# Designing a minibinder against a tRNA methyltransferase

The binder covers an exposed strand edge and a neighbouring patch of aromatic and basic side chains on its target, the RNA methyltransferase tRNA(M5U54)methyltransferase from Mucoraceae. All structures and binding outcomes here come from computation, not measurement.

Target sequence, possibly a single domain: MTDEATTNVLVTITNPKANQILIPSQQLIFQYTVNGASSNGTSRPNPAPNYPSSLDVYFKWTQNSQNIQLKAASGLATDVVAGGSSKLYNHRWKLPNCRFFRRYMPSEWSYSLVFDPQYPDPAANNMSKPVHTPLVPLGPKQSQITIPISILFNATAMADSHHKGC

Starting binder, 78 residues: QLTPLQEEAMRILADFFGKSEEEARAFLLKLIARAAAAGISFESSAPSENASGERNYNVDFGGYTTDELEEQFEAFRQ

The binder's second strand pairs with the target's backbone at Ser65, Asn67 and Gln69. Its first helix lies across target Trp61, Leu70, Pro96 and Phe100, beside Arg99 and Arg103. Each step makes one or more substitutions in the incumbent, the best binder so far, and is judged against it.

## Step 1: R55K

Q: Binder Arg55, in the second strand, forms backbone hydrogen bonds with target Ser65 and Asn67. What does lysine do here?

A: Predicted affinity holds steady, and the incumbent stays. Lysine keeps the same bonds, as expected for contacts made by the main chain.

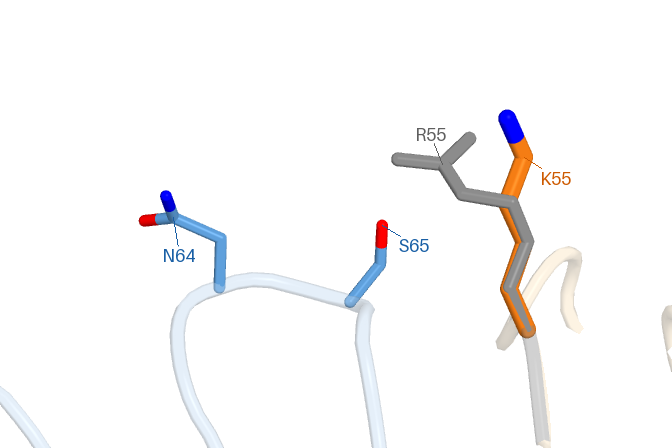
R55K near target Asn64 and Ser65, with the old side chain gray, the new one orange and target residues blue. Dashes in these pictures mark polar contacts in a single prediction; the discussion ignores those that don't recur across predictions.

## Step 2: V59I

Q: Binder Val59, just past that strand, bonds to the backbone of target Gln69 and rests against Leu70. How does the larger isoleucine fare?

A: Computed binding is essentially unchanged, so valine remains. Isoleucine trades those contacts for one with target Ile68, while binder Glu54 reaches target Ser65. The gains and losses may cancel.

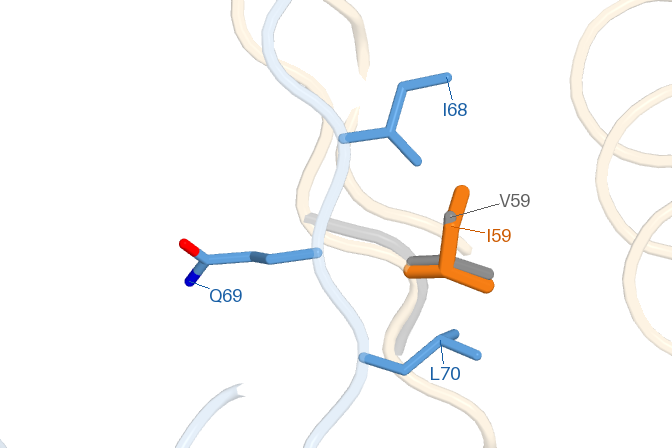
V59I with target Ile68, Gln69 and Leu70.

## Step 3: F16R and F61M

Q: Binder Phe16, in the first helix, nestles among target Phe59, Leu70, Pro96 and Phe100. Binder Phe61, in a loop, also meets Leu70. What follows when they become arginine and methionine?

A: Predicted affinity falls sharply, and the pair is dropped. The binder can no longer be placed reliably. A charge in a hydrophobic pocket is a plausible cause, though F61M may contribute.

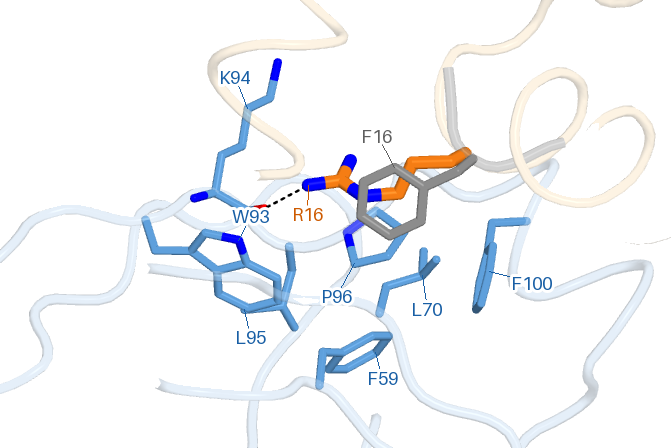
F16R with target residues including Phe59, Leu70, Pro96 and Phe100.

## Step 4: A14Q, F16M and N56Q

Q: Binder Ala14 grazes target Arg99 from the first helix, Phe16 fills its pocket, and Asn56 hydrogen-bonds to target Asn67 from the strand. What do glutamine, methionine and glutamine do in their places?

A: Computed binding goes far down, leaving the incumbent in place. Gln14 finds no lasting contact, Met16 misses target Phe59, and Gln56 touches target Asn67 without the hydrogen bond. Either lost interaction could matter.

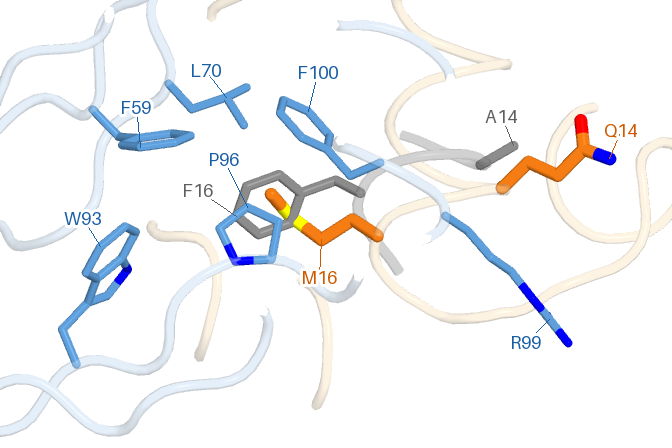
F16M and A14Q with target residues including Phe59, Leu70, Arg99 and Phe100.

## Step 5: R55E

Q: Binder Arg55 pairs through its backbone with target Ser65 and Asn67. What happens when its charge is reversed?

A: Predicted affinity stays about level, and arginine is retained. Glu55 keeps the bond to target Ser65 but not to Asn67. Since lysine is also neutral in effect, this side chain probably matters little.

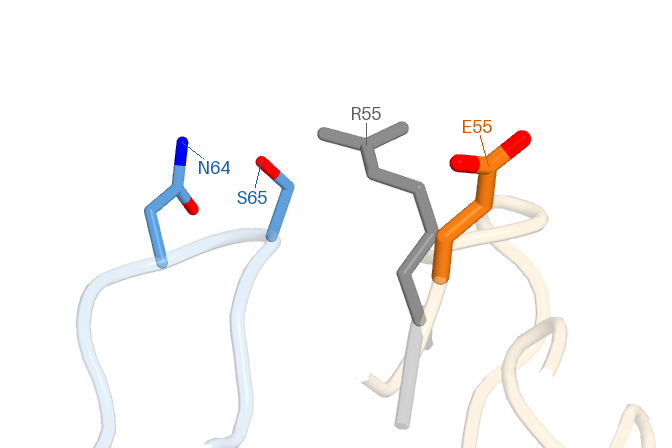
R55E beside target Asn64 and Ser65.

## Step 6: F16L and E54S

Q: Binder Phe16 occupies the hydrophobic pocket, and Glu54, in the strand, brushes target Ser65 and Asn67. How do leucine and serine compare?

A: Computed binding goes down, and neither is kept. Leu16 reaches target Leu70 and Pro96 but misses Phe59 and Phe100. Ser54 touches target Ser65, and binder Glu21 gains a salt bridge to target Arg103. Leucine may underfill the pocket, although its effect is not isolated.

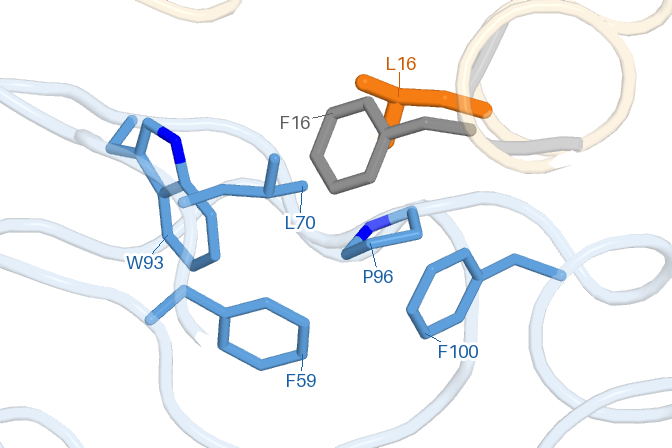
F16L among target Phe59, Leu70, Trp93, Pro96 and Phe100.

## Step 7: I12E

Q: Binder Ile12, in the first helix, lies against target Trp61 and Leu70. What is the effect of glutamate?

A: Predicted affinity falls steeply, so isoleucine stays. No dependable binding pose emerges. The likely reason is the cost of stripping water from a carboxylate to bury it against nonpolar side chains.

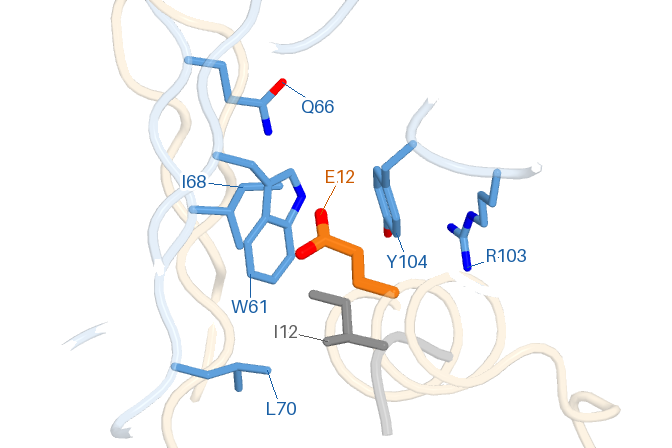
I12E laid onto the earlier design's pose, with target residues including Trp61, Leu70 and Arg103.

## Step 8: N56D

Q: Binder Asn56 touches and hydrogen-bonds to target Asn67. What does aspartate, similar in shape but charged, do?

A: Computed binding goes up, and N56D enters the incumbent. The hydrogen bond survives, though the close packing does not. A carboxylate may accept that bond more strongly, or suit the target's generally basic face.

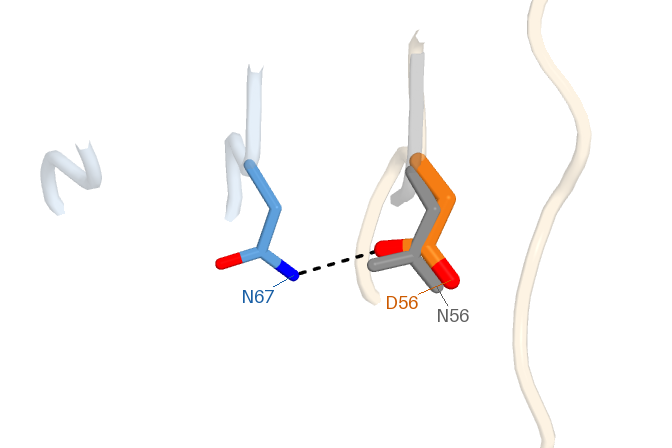
N56D beside target Asn67.

## Step 9: F16M, Y57F and G63A

Q: Binder Phe16 sits in its pocket, Tyr57 pairs with the backbone of target Asn67 and Gln69, and loop residue Gly63 skims target Lys71. What comes of methionine, phenylalanine and alanine there?

A: Predicted affinity falls a long way, and all are discarded. Met16 lacks the contacts with target Phe59 and Phe100. Phe57 preserves the pairing and touches target Ile68, Ala63 makes no stable contact, and binder Glu70 gains a salt bridge to target Lys94. Losing the Phe16 ring is again a suspect, though never tested alone.

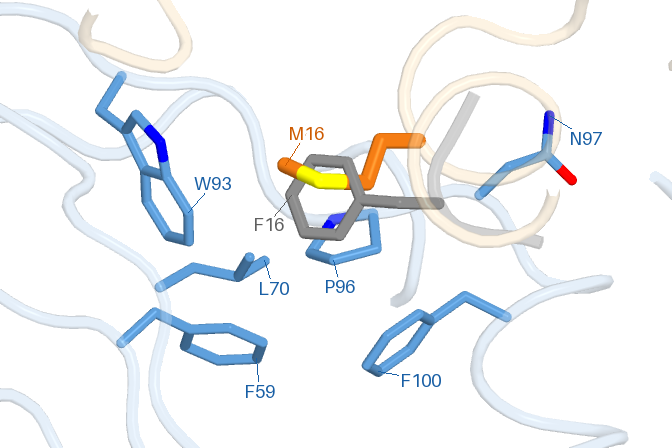
F16M with target residues including Phe59, Leu70, Pro96 and Phe100.

## Step 10: S41E and T65D

Q: Binder loop residue Ser41 has no persistent target contact, while Thr65, in another loop, lies along target Lys71 to Ser74. What happens when both turn acidic?

A: Predicted affinity rises, and both are carried forward. Asp65 stays against target Lys71, Ala72 and Ala73 and hydrogen-bonds to the backbone of Ser74. Binder Thr66 gains a bond to target Ala72, while binder Ile12, Val59 and Phe61 lose touch with target Leu70. The new bonds may explain the gain, but Glu41, still without a partner, could help through its charge.

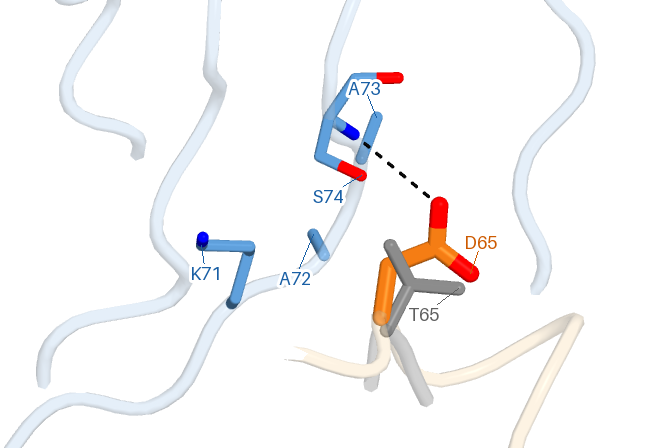
T65D along target Lys71, Ala72, Ala73 and Ser74.

## Step 11: A24V, K30E and N58D

Q: Binder Ala24 and Lys30, in the second helix, do not engage the target, and Asn58, in the strand, leans on target Gln69. What do valine, glutamate and aspartate bring?

A: Computed binding goes up, making this variant the incumbent. Asp58 still meets target Gln69, Val24 and Glu30 remain unengaged, and binder Thr66 loses its bond to target Ala72. The contacts do not explain the gain; added negative charge facing a basic target is one possibility.

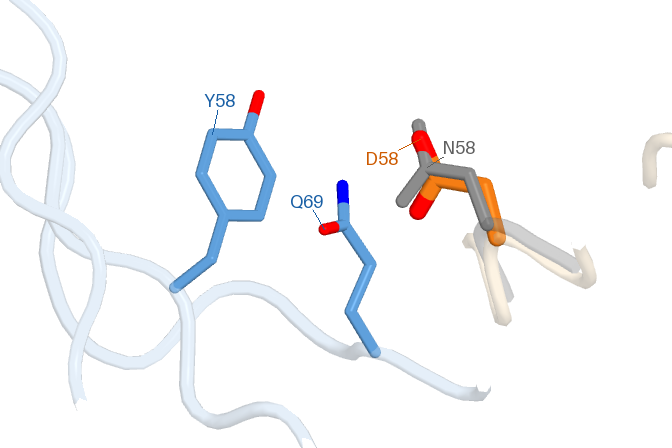
N58D with target Tyr58 and Gln69.

## Step 12: Y57D, Y64W and E68I

Q: Binder Tyr57 pairs with the target strand and now touches its Ile68. Binder Tyr64, in a loop, and Glu68, in the third helix, lightly brush target Lys71 and Ser74 respectively. How do aspartate, tryptophan and isoleucine fare?

A: Computed binding goes down heavily, and the incumbent stands. Asp57 keeps its contacts and adds a hydrogen bond to target Gln66. Trp64 remains marginal, and the new isoleucine has no steady partner. The binder's first helix loses contacts with target Asn97, Arg99 and Tyr104, while others form at target Phe59 and Leu70. No single cause is clear.

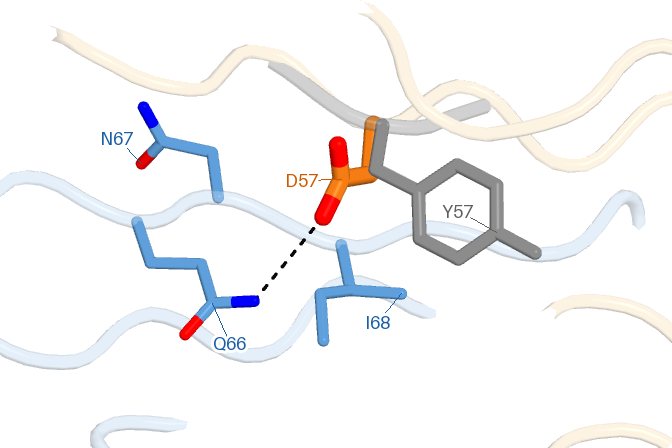
Y57D with target Gln66, Asn67 and Ile68.

## Step 13: E54D and D65N

Q: Binder Glu54 now touches target Ser65 and hydrogen-bonds to Asn67. Binder Asp65 lies along target Lys71 to Ala73 and bonds to Ser74, including its backbone. What if the first is shortened and the second neutralized?

A: Predicted affinity falls, so both are set aside. Asp54 bonds to target Ser65 instead of Asn67. Asn65 still bonds to target Ser74 but loses the backbone bond and the Ala72 contact. That fits a preference for aspartate at binder position 65, without separating the substitutions.

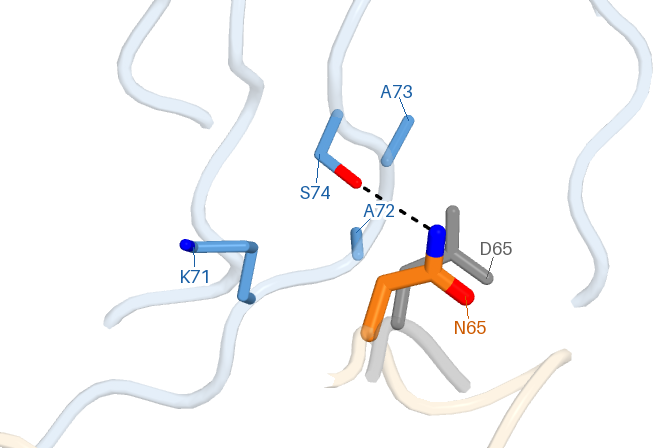
D65N beside target Lys71, Ala72, Ala73 and Ser74.

## Step 14: D67L

Q: Binder Asp67, in the third helix, only skirts target His91, Arg92 and Trp93. What does leucine do?

A: Down goes computed binding, and aspartate is kept. Leucine makes only glancing contact with target Ala72, His91 and Arg92. The acid may offer a longer-range attraction to target Arg92 and Lys94. The first-helix shifts of step 12 appear here and in step 13 too, so they probably say little about any one substitution.

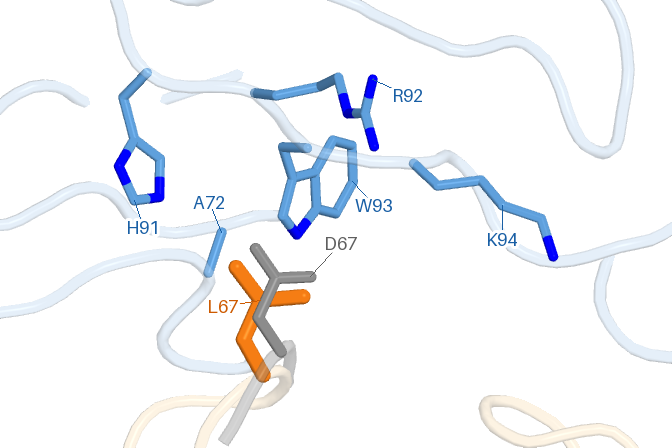
D67L near target Ala72, His91, Arg92, Trp93 and Lys94.

## Step 15: E8D

Q: Binder Glu8, in the first helix, forms a salt bridge with target Arg103 in the incumbent. What happens with the shorter aspartate?

A: Predicted affinity falls, and glutamate stays. Asp8 holds no lasting contact. With charge unchanged, the likely problem is reach.

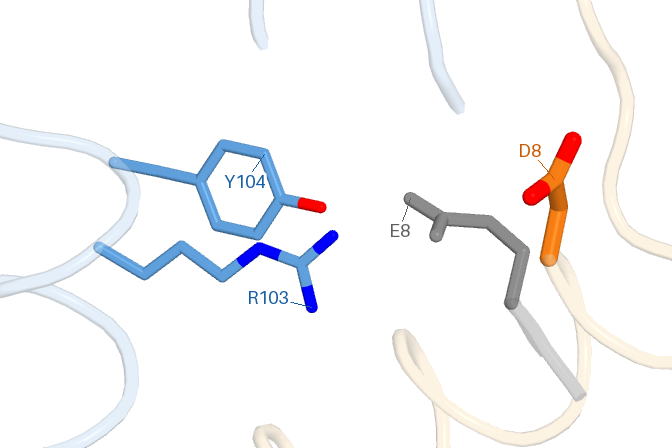
E8D near target Arg103 and Tyr104.

## Step 16: I12F, G63Y and D67M

Q: Binder Ile12 now touches target Trp61 and Tyr104, Gly63 skims target Lys71 and Ser74, and Asp67 lies near target Arg92. What do the bulkier phenylalanine, tyrosine and methionine do?

A: Computed binding goes down by a wide margin, and none is adopted. Phe12 adds target Leu70 and Phe100, Met67 meets target Trp93, and Tyr63 stays peripheral. However, binder Asp15 loses target Phe100, Phe16 loses target Trp93, and Asp65 loses a bond to target Ser74. Crowding or the missing acid could be responsible.

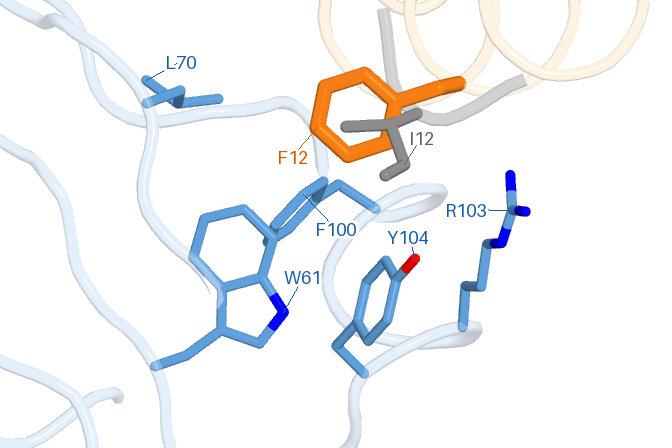
I12F among target Trp61, Leu70, Phe100, Arg103 and Tyr104.

## Step 17: F17N and D67S

Q: Binder Phe17, in the first helix, grazes target Asn97, and Asp67 borders target His91 to Trp93. What follows with asparagine and serine?

A: A large fall in predicted affinity leaves the incumbent unchanged. Neither new residue holds a target contact. Such slight contact losses hardly explain the result; Phe17 may support the binder's own fold, and the acid at position 67 is again missing.

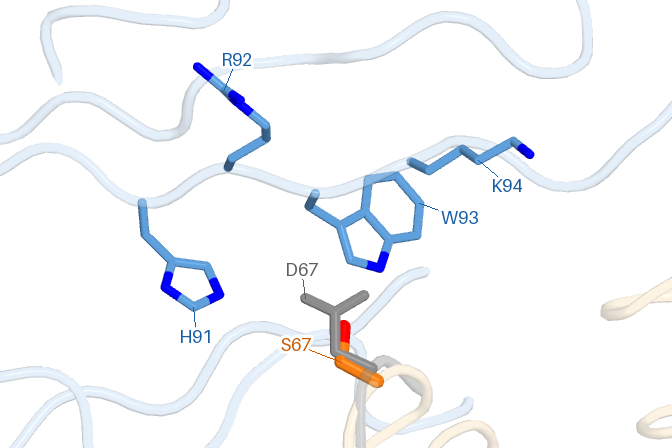
D67S near target His91, Arg92, Trp93 and Lys94.

## The resulting design

The best design comes from step 11 and carries A24V, K30E, S41E, N56D, N58D and T65D. Its predicted affinity is far above that of the start, and its interface is modelled with confidence.

Final binder: QLTPLQEEAMRILADFFGKSEEEVRAFLLELIARAAAAGIEFESSAPSENASGERDYDVDFGGYDTDELEEQFEAFRQ

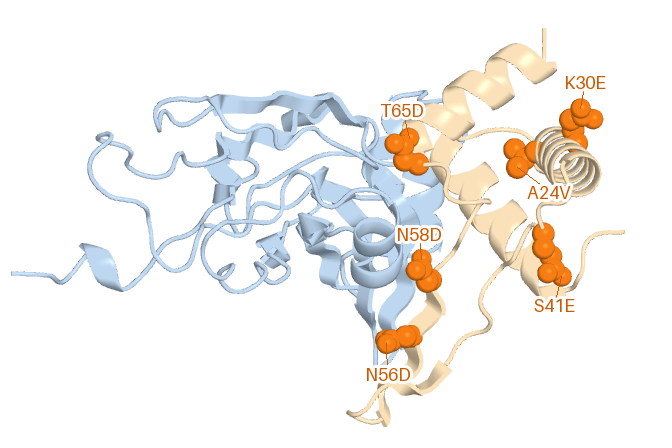
The whole final complex, with the target pale blue, the binder pale orange and side chains that differ from the start as orange spheres.

## What this target wants

The predictions favor a first helix with hydrophobic anchors: Ile12 against target Trp61 and Tyr104, and Phe16 among target Leu70, Trp93, Pro96 and Phe100. Beside them, binder Glu8 and Asp15 form salt bridges with target Arg103, and Asp15 also with Arg99.

Along the target's strand edge, they favor backbone pairing through binder positions 55, 57 and 59, with latitude in the side chains at 55 and 59. Short acids suit binder position 56, facing target Asn67, and probably 65, facing target Ser74. Binder Thr66 secures this end by bonding to target Lys71 and Trp93.

The predictions argue against a charge at binder position 12, a shorter acid at 8 and removal of the acid at 67. Every variant lacking Phe16 also loses computed binding, though always with other substitutions present. Added negative charge accompanies each gain, but it appears to belong on polar or exposed positions, clear of the hydrophobic anchors.